# Reshaping a nanobody against ribosomal protein uL13

Target, large ribosomal subunit protein uL13 from the Parcubacteria group: MPAAITRKIHVVDAAGQTVGRLASSIALILQGKNKAVYAPNRDCGDTVIIKNIRRAVFTGKKIGQKKYFHYSGYPGGMRQDLLQDLWSKNPASVFVRVVKQMLPDNTLRKKWLRRLKFEAEDLKTR

Starting nanobody: QVQLQESGGGLVQAGGSLRLSCAASGTDISGNLVGWYRQAPGKEREFVATIILNISPDYADSVKGRFTISRDNAKNTVYLQMNSLKPEDTAVYYCAVKVRSRWRRGKYLIYWGQGTQVTVSS

Folding the sequences together gives this model.
């Protein structure tokens, strides 16, 4: 029998996790590249629900270093401050942007991103 | 540079157990897909188990219930506990990590260890 596509739902707690590393893992799961049945033209990815996205952290070489904060913003100090402001207001949208930048630009990307979900509290703008 | 070093292989009788270790350097395993694969003589390399994040690991049907993948992020090491070993489990076991390419979107580089021999005698 051919292998059936079974979609799972994963609940992932983002508290204390670095945004970049978490996003890399989530991108891989959304694409289905963690599965034995993976095929490039087959949408076999899972659904991921992120909890506590506001408690995820950004990393860099040292506190105050500007060079590592451009993954979802612009280079330079002023754009680093803008990222921090966006993060405080709408962390889910920032995280989606980071994950999107790690996904290939193809017709499946929209479907993958639809399977990235958050708790209702984390979707509200502040 | 990413390097993976397997250990813990050896000769064991059927029904026995072994624990394989894979120490990684040059990358953190906590943010990457890490797994075990095996290759018997004359056969293609086959999937055994993978682990990513805190979600349930994925296993090949032939090893489910007998093998357990785990990791220690502080030691940057992944493990494969192999119980109830059978002669058909005889193979070279390879650890692998899938690391996101910084230069090409959605592309991953796979780094392999050199392998450790597991031989299960009847």

The site centred on a target helix carrying Arg21, Ser25, Leu28 and Ile29, flanked by a strand (His10, Val12), a loop (Lys33 to Ala36) and another helix (Gln101, Met102). The binder covered the largely nonpolar middle with Leu33 from its CDR1 loop and Ile52, Leu53 and Ile55 from CDR2, while CDR3 reached toward the other helix.

Structures and binding changes alike were computed, with nothing measured in the lab. Numbering is sequential along each chain and follows no antibody scheme. Each step made substitutions in the incumbent, the best binder so far, and was judged against it.

## Step 1: I52S and Y108E

I52S with Y108E seemed, in the prediction, to hurt binding badly. Binder Ile52 had rested against target Ser25, Leu28 and Ile29, while Tyr108 in CDR3 had covered target Leu28 and Lys33 and hydrogen-bonded to Gln31. The variant could not be placed reliably and was dropped. Both substitutions probably stripped nonpolar cover from the helix, but their effects could not be separated.

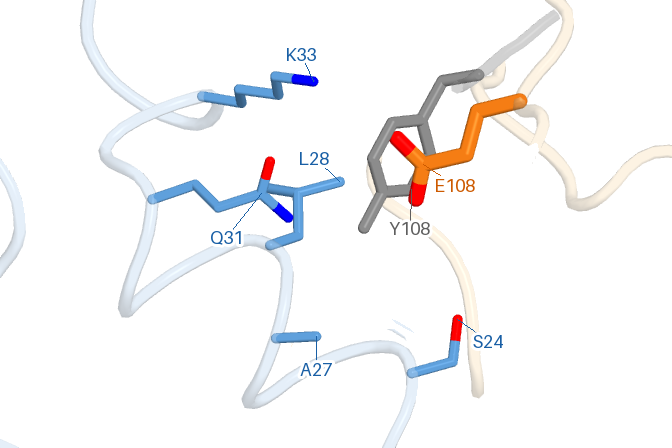
Y108E laid onto the earlier pose near target Leu28, Gln31 and Lys33, with the old side chain gray, the new one orange and target residues blue. These views use one predicted model apiece and draw its polar contacts as dashes; the discussion ignores those that don't recur across predictions.

## Step 2: L53N and K98Y

Compared with the incumbent, L53N with K98Y produced far looser predicted binding. Binder Leu53 had touched target Val12, Leu22 and Ser25, and Lys98 in CDR3 had lain against target Leu28 and hydrogen-bonded to the Lys33 backbone. No dependable arrangement emerged. A polar amide on a greasy patch, a bulky ring replacing a flexible chain, or both could have been responsible.

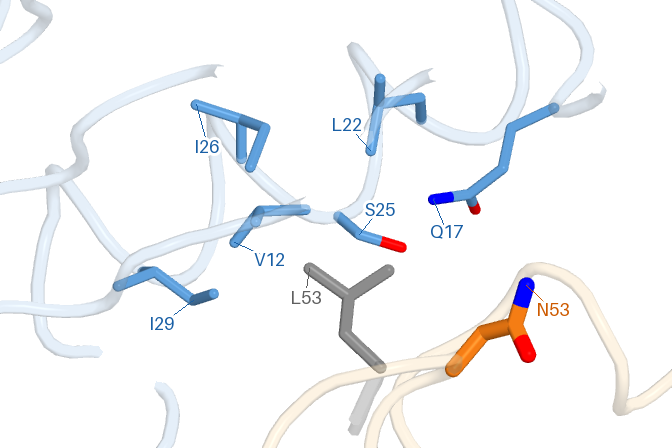
L53N beside target Val12, Leu22 and Ser25.

## Step 3: I52F

I52F was estimated to diminish binding sharply. The binder no longer had a well-defined position, so the new contacts were unknown. Because phenylalanine is also hydrophobic, the loss suggested that the space against target Ser25, Leu28 and Ile29 selected for shape as well as greasiness.

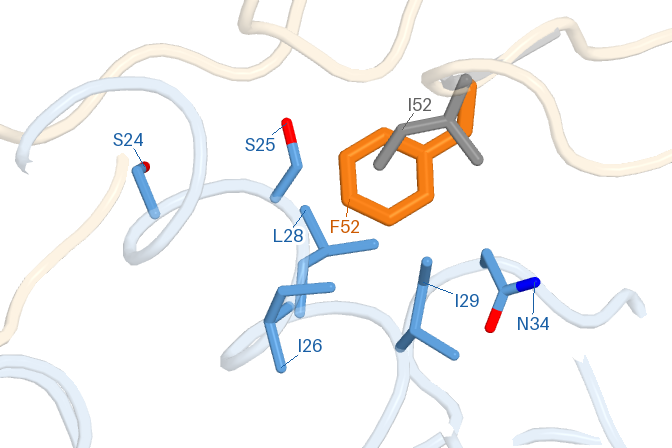
I52F laid onto the earlier pose among target Ser25, Leu28 and Ile29.

## Step 4: I52N

In the calculation, I52N appeared to hurt binding severely. Asparagine is close to isoleucine in size, yet it gave no trustworthy complex. Its amide would probably have had to shed water to sit against target Leu28 and Ile29, whose side chains offer no hydrogen bonds in return.

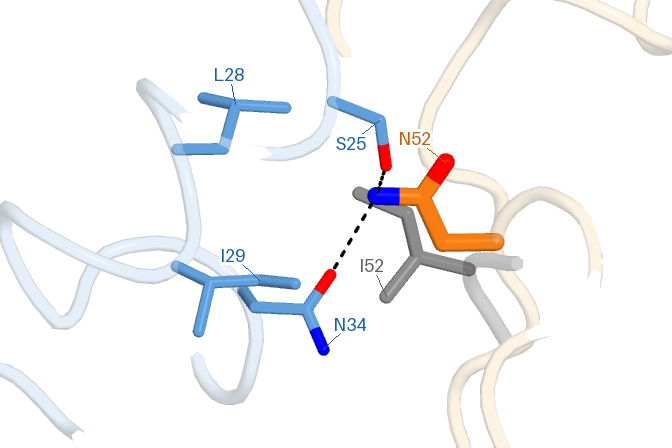
I52N beside target Ser25, Leu28, Ile29 and Asn34.

## Step 5: I52N and L53M

Together, I52N and L53M gave much looser modelled binding. The original CDR2 pair had covered a patch running from target Val12 to Ile29, and the variant's placement was uncertain. Since I52N alone had caused a large loss, this step said little about methionine.

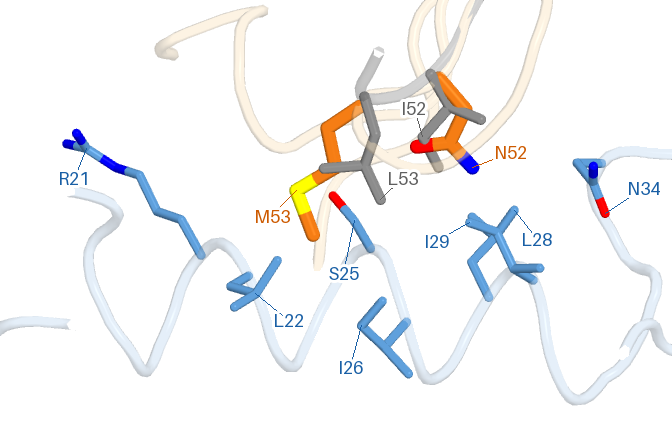
L53M and I52N laid onto the earlier pose near target Leu22, Ser25 and Ile29.

## Step 6: I52Y and R100H

I52Y with R100H was computed to diminish binding greatly. Arg100 in CDR3 had leaned on target Met102, but no convincing geometry showed what histidine did instead. Tyrosine at binder position 52 may have crowded the helix, as suspected for phenylalanine, although neither substitution was isolated.

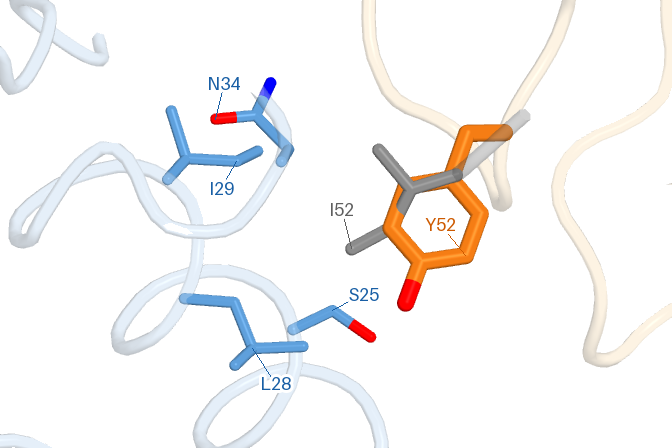
I52Y beside target Ser25, Leu28 and Ile29.

## Step 7: I52N and R105W

I52N with R105W looked very damaging to predicted binding. Binder Arg105 had touched target Gln101 and hydrogen-bonded to its backbone, while sitting near the like charge of target Arg109. The variant had no clear binding position. I52N could have accounted for that alone, leaving tryptophan's effect unknown.

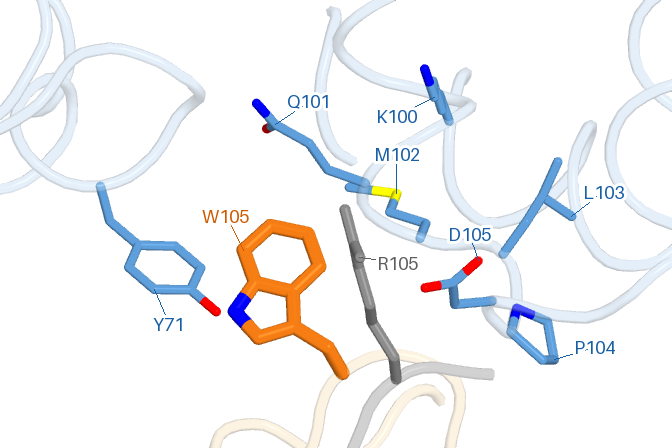
R105W near target Gln101, Met102 and Pro104.

## Step 8: I55M

I55M produced predicted binding about equivalent to the incumbent's. Methionine kept isoleucine's contacts with target His10 and Ile29 and also reached Val12. Elsewhere, binder Tyr108 gained a hydrogen bond to the target Ser24 backbone, while binder Phe47 lost touch with target Ala36. The longer reach brought no net benefit, so it was not kept.

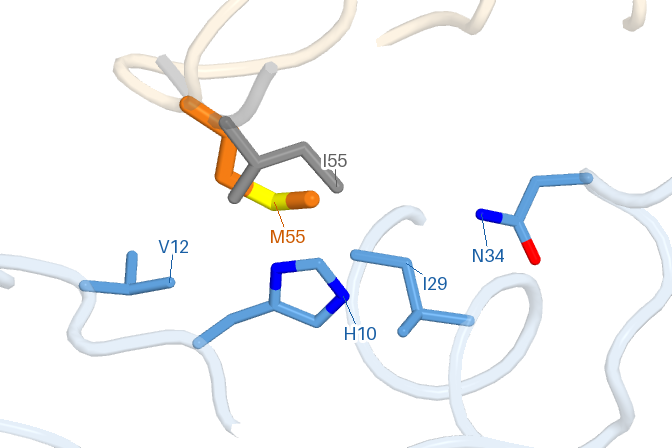
I55M beside target His10, Val12 and Ile29.

## Step 9: I52G

By the computed estimate, I52G diminished binding drastically. Glycine removed the side chain that had met target Ser25, Leu28 and Ile29, and no reliable complex remained. An unfilled space or a floppier CDR2 was a plausible cause. The starting design remained the incumbent.

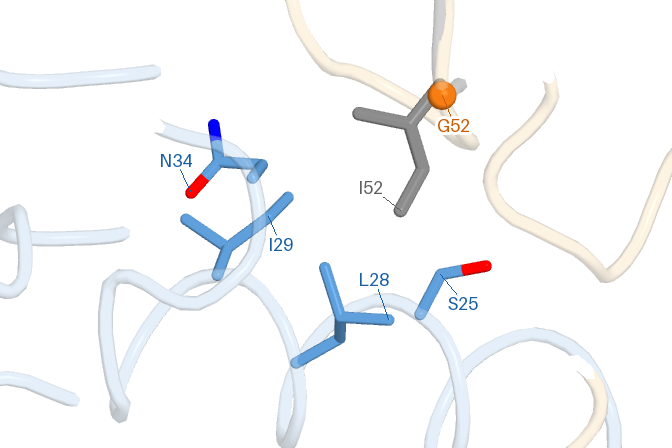
I52G laid onto the earlier pose near target Ser25, Leu28 and Ile29.

## Step 10: I55V

I55V seemed to help predicted binding and was carried forward. Valine, a carbon smaller than isoleucine, still met target His10 and Ile29. The new contacts lay elsewhere: binder Phe47 and Asp58 reached target Lys35, and binder Thr50 hydrogen-bonded to the target Asn34 backbone. The smaller side chain may have let the nanobody settle closer to that loop.

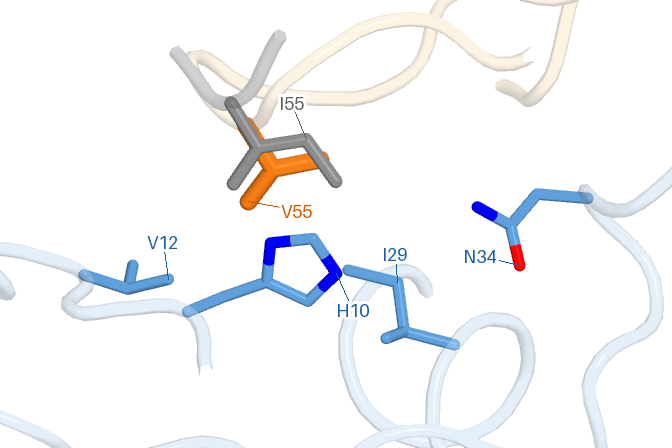
I55V beside target His10, Ile29 and Asn34.

## Step 11: D28F

Against the new incumbent, D28F produced far looser computed binding. Asp28 in CDR1 had formed a salt bridge with target Arg21, whereas phenylalanine merely lay against it. Binder Phe47 and Thr50 also lost contacts with the target loop, although binder Lys98 gained one with target Leu28. The charge pair probably helped orient the whole nanobody, and aspartate stayed.

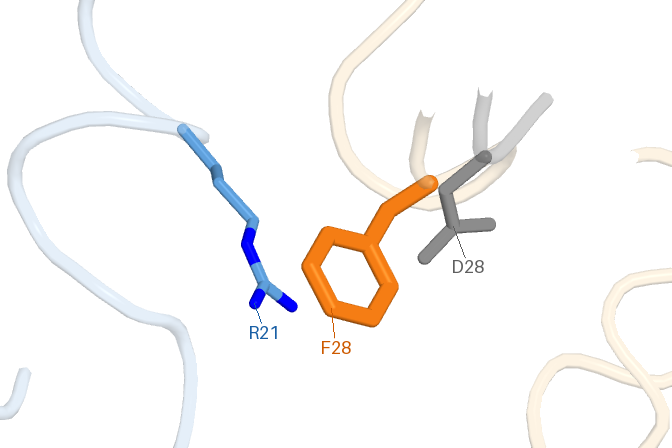
D28F beside target Arg21.

## Step 12: N54D and R100P

N54D with R100P was estimated to boost binding, and both joined the incumbent. Binder position 54 had no persistent target contact before or after. At binder position 100, arginine's contact with target Met102 gave way to proline grazing Ser24.

The rest of CDR3 adjusted. Binder Arg105 gained a hydrogen bond to target Gln101 and no longer sat near target Arg109, binder Tyr108 gained one to target Ser24, and binder Gly106 lost its backbone bond to target Lys33. Proline may have stiffened the loop, and both substitutions made the binder less positive, which could suit this basic target. Neither could be credited alone.

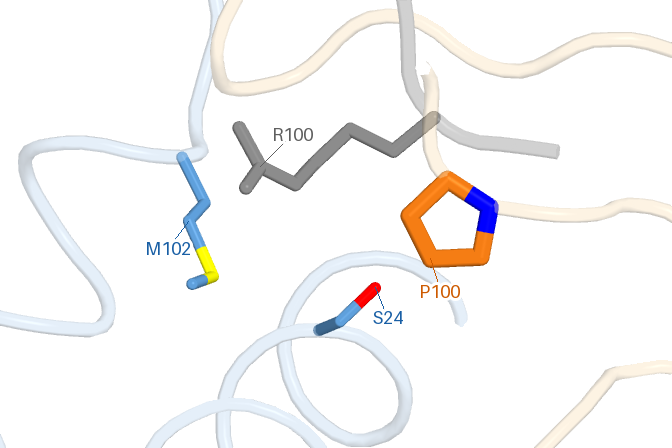
R100P near target Ser24 and Met102.

## Step 13: R105P

R105P appeared binding-neutral in the prediction and was not adopted. The arginine had touched target Gln101 and Met102 and hydrogen-bonded to the former, while proline only brushed that glutamine. Either those contacts were worth little, or their loss was offset by removing a positive charge near target Lys66.

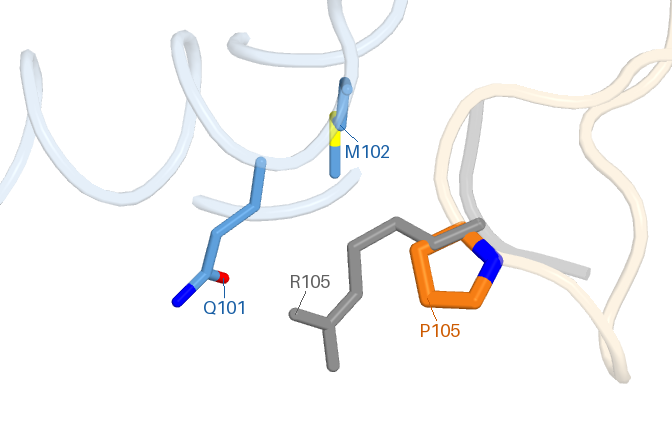
R105P beside target Gln101 and Met102.

## Step 14: I52F and R105L

I52F with R105L gave far looser predicted binding than the incumbent. Binder Ile52 had by now been touching target Asn34 as well as the helix, and the variant could not be positioned with confidence. Phenylalanine was the likelier culprit, given step 3 and the tolerance of proline at binder position 105, but leucine was not tested alone.

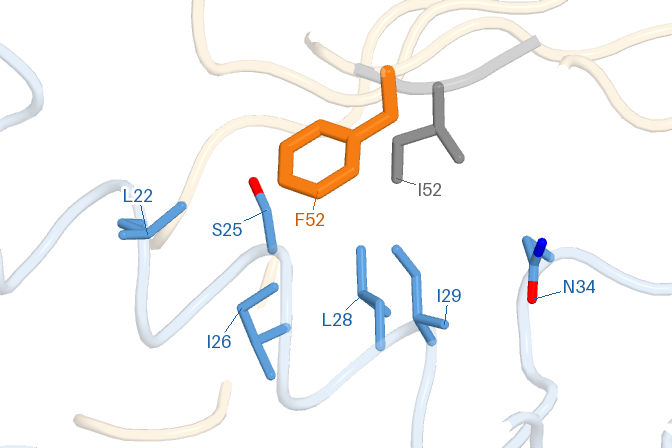
I52F among target Ser25, Leu28, Ile29 and Asn34.

## Step 15: I52T and Y108E

I52T with Y108E was calculated to diminish binding, and the pair was discarded. Binder Thr52 hydrogen-bonded to target Ser25 and touched Ile29, but lacked isoleucine's contacts with Leu28 and Asn34. Binder Glu108 traded tyrosine's contacts with target Ser24 and Leu28 for a salt bridge to Lys33, and other CDR3 hydrogen bonds shifted.

The new polar bonds apparently did not repay the lost cover on target Leu28. The setback was milder than in step 1, perhaps because threonine branches like isoleucine, although the incumbent had also changed.

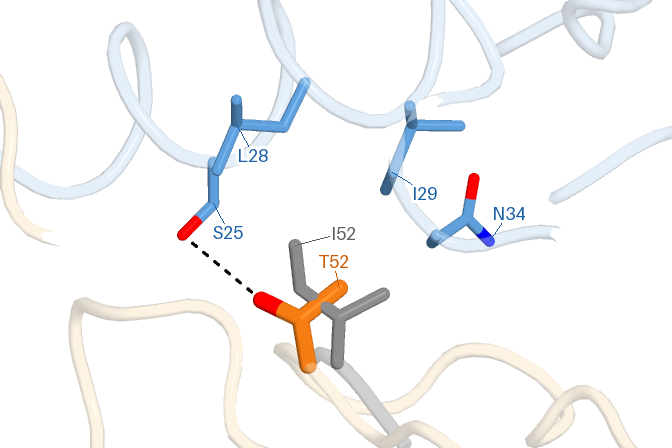
I52T beside target Ser25, Leu28 and Ile29.

## Step 16: K107R

K107R seemed neutral for modelled binding, so lysine stayed. Neither side chain made lasting contact with the target from this CDR3 position, and the charge was conserved, which probably left the interface little to respond to.

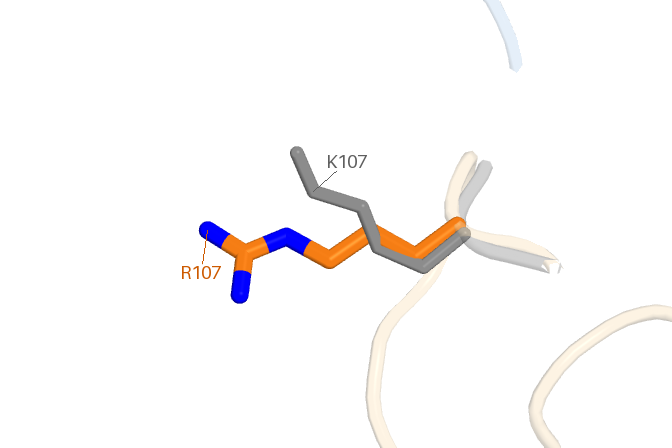
K107R, with no target residue close enough to be drawn.

## Step 17: G31E and L33D

G31E with L33D produced much looser computed binding and was rejected. The backbone of binder Gly31 had hydrogen-bonded to target Ser25, and binder Leu33 had nestled against target Leu28 and Asn34. The variant yielded no credible placement. Burying aspartate against a leucine would be costly, though the glutamate may also have contributed.

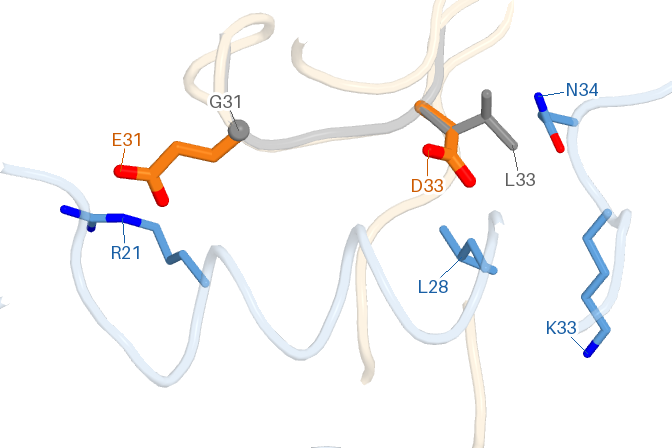
G31E and L33D laid onto the earlier pose near target Arg21, Leu28 and Asn34.

## Step 18: G31T and I110R

G31T with I110R was predicted to boost binding, and both were kept. Binder Thr31 preserved glycine's backbone bond to target Ser25 and added a hydrogen bond to Arg21. Binder Pro100 and Tyr108 settled against target Ser24, the tyrosine losing its bond to that side chain but keeping the backbone one. Position 110 in CDR3 had no consistent target contact either way. Threonine offered the more visible explanation, but an indirect effect of arginine could not be excluded.

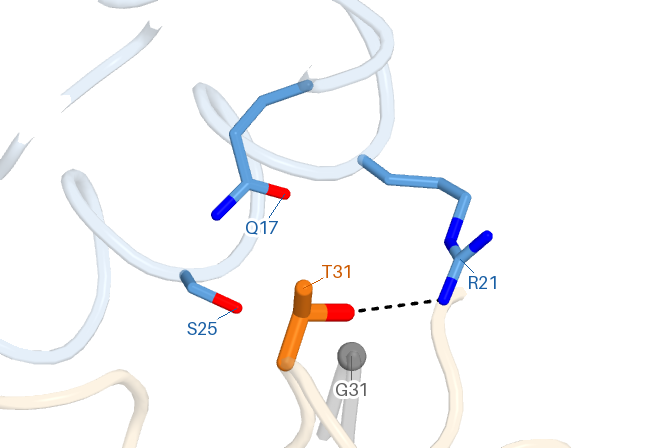
G31T near target Gln17, Arg21 and Ser25.

## The final design

The best design overall: QVQLQESGGGLVQAGGSLRLSCAASGTDISTNLVGWYRQAPGKEREFVATIILDVSPDYADSVKGRFTISRDNAKNTVYLQMNSLKPEDTAVYYCAVKVPSRWRRGKYLRYWGQGTQVTVSS

It carried G31T, N54D, I55V, R100P and I110R. Its interface was modelled with confidence, and its predicted binding was far better than the starting nanobody's.

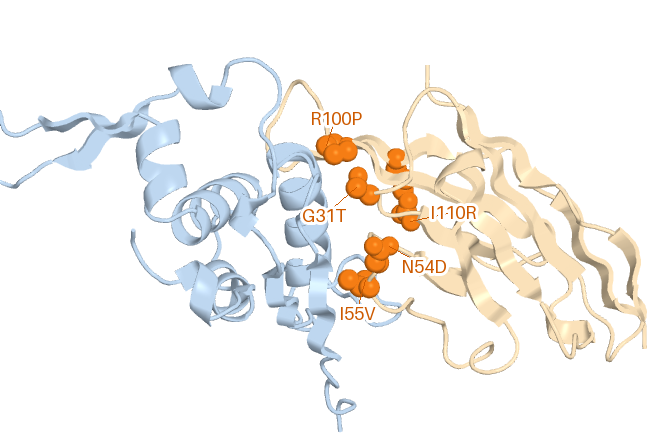
The final complex, with the target pale blue, the binder pale orange and side chains that differ from the start as orange spheres.

## What this target wants from a binder

The predictions favored a closely fitted nonpolar core over target Ser25, Leu28 and Ile29, built around binder Ile52. Every variant that replaced it fared worse, including the single changes to phenylalanine, asparagine and glycine. Binder Leu33, Leu53 and Tyr108 completed that core, although they were only altered in pairs with other substitutions. At binder position 55, compact valine was preferred to isoleucine, while methionine offered no gain.

Around the core, the predictions favored polar partners for target Arg21: binder Asp28 clearly, and Thr31 possibly. The best design also held the target loop through binder Phe47, Thr50 and Asp58, and carried Asp54 and Pro100, which helped as a pair. Binder positions 105 and 107 tolerated the single substitutions tried.

The changes to avoid, by these predictions, were aromatic, polar or missing side chains at binder position 52, loss of the salt bridge to target Arg21 and, more tentatively, acidic replacements for the residues covering target Leu28.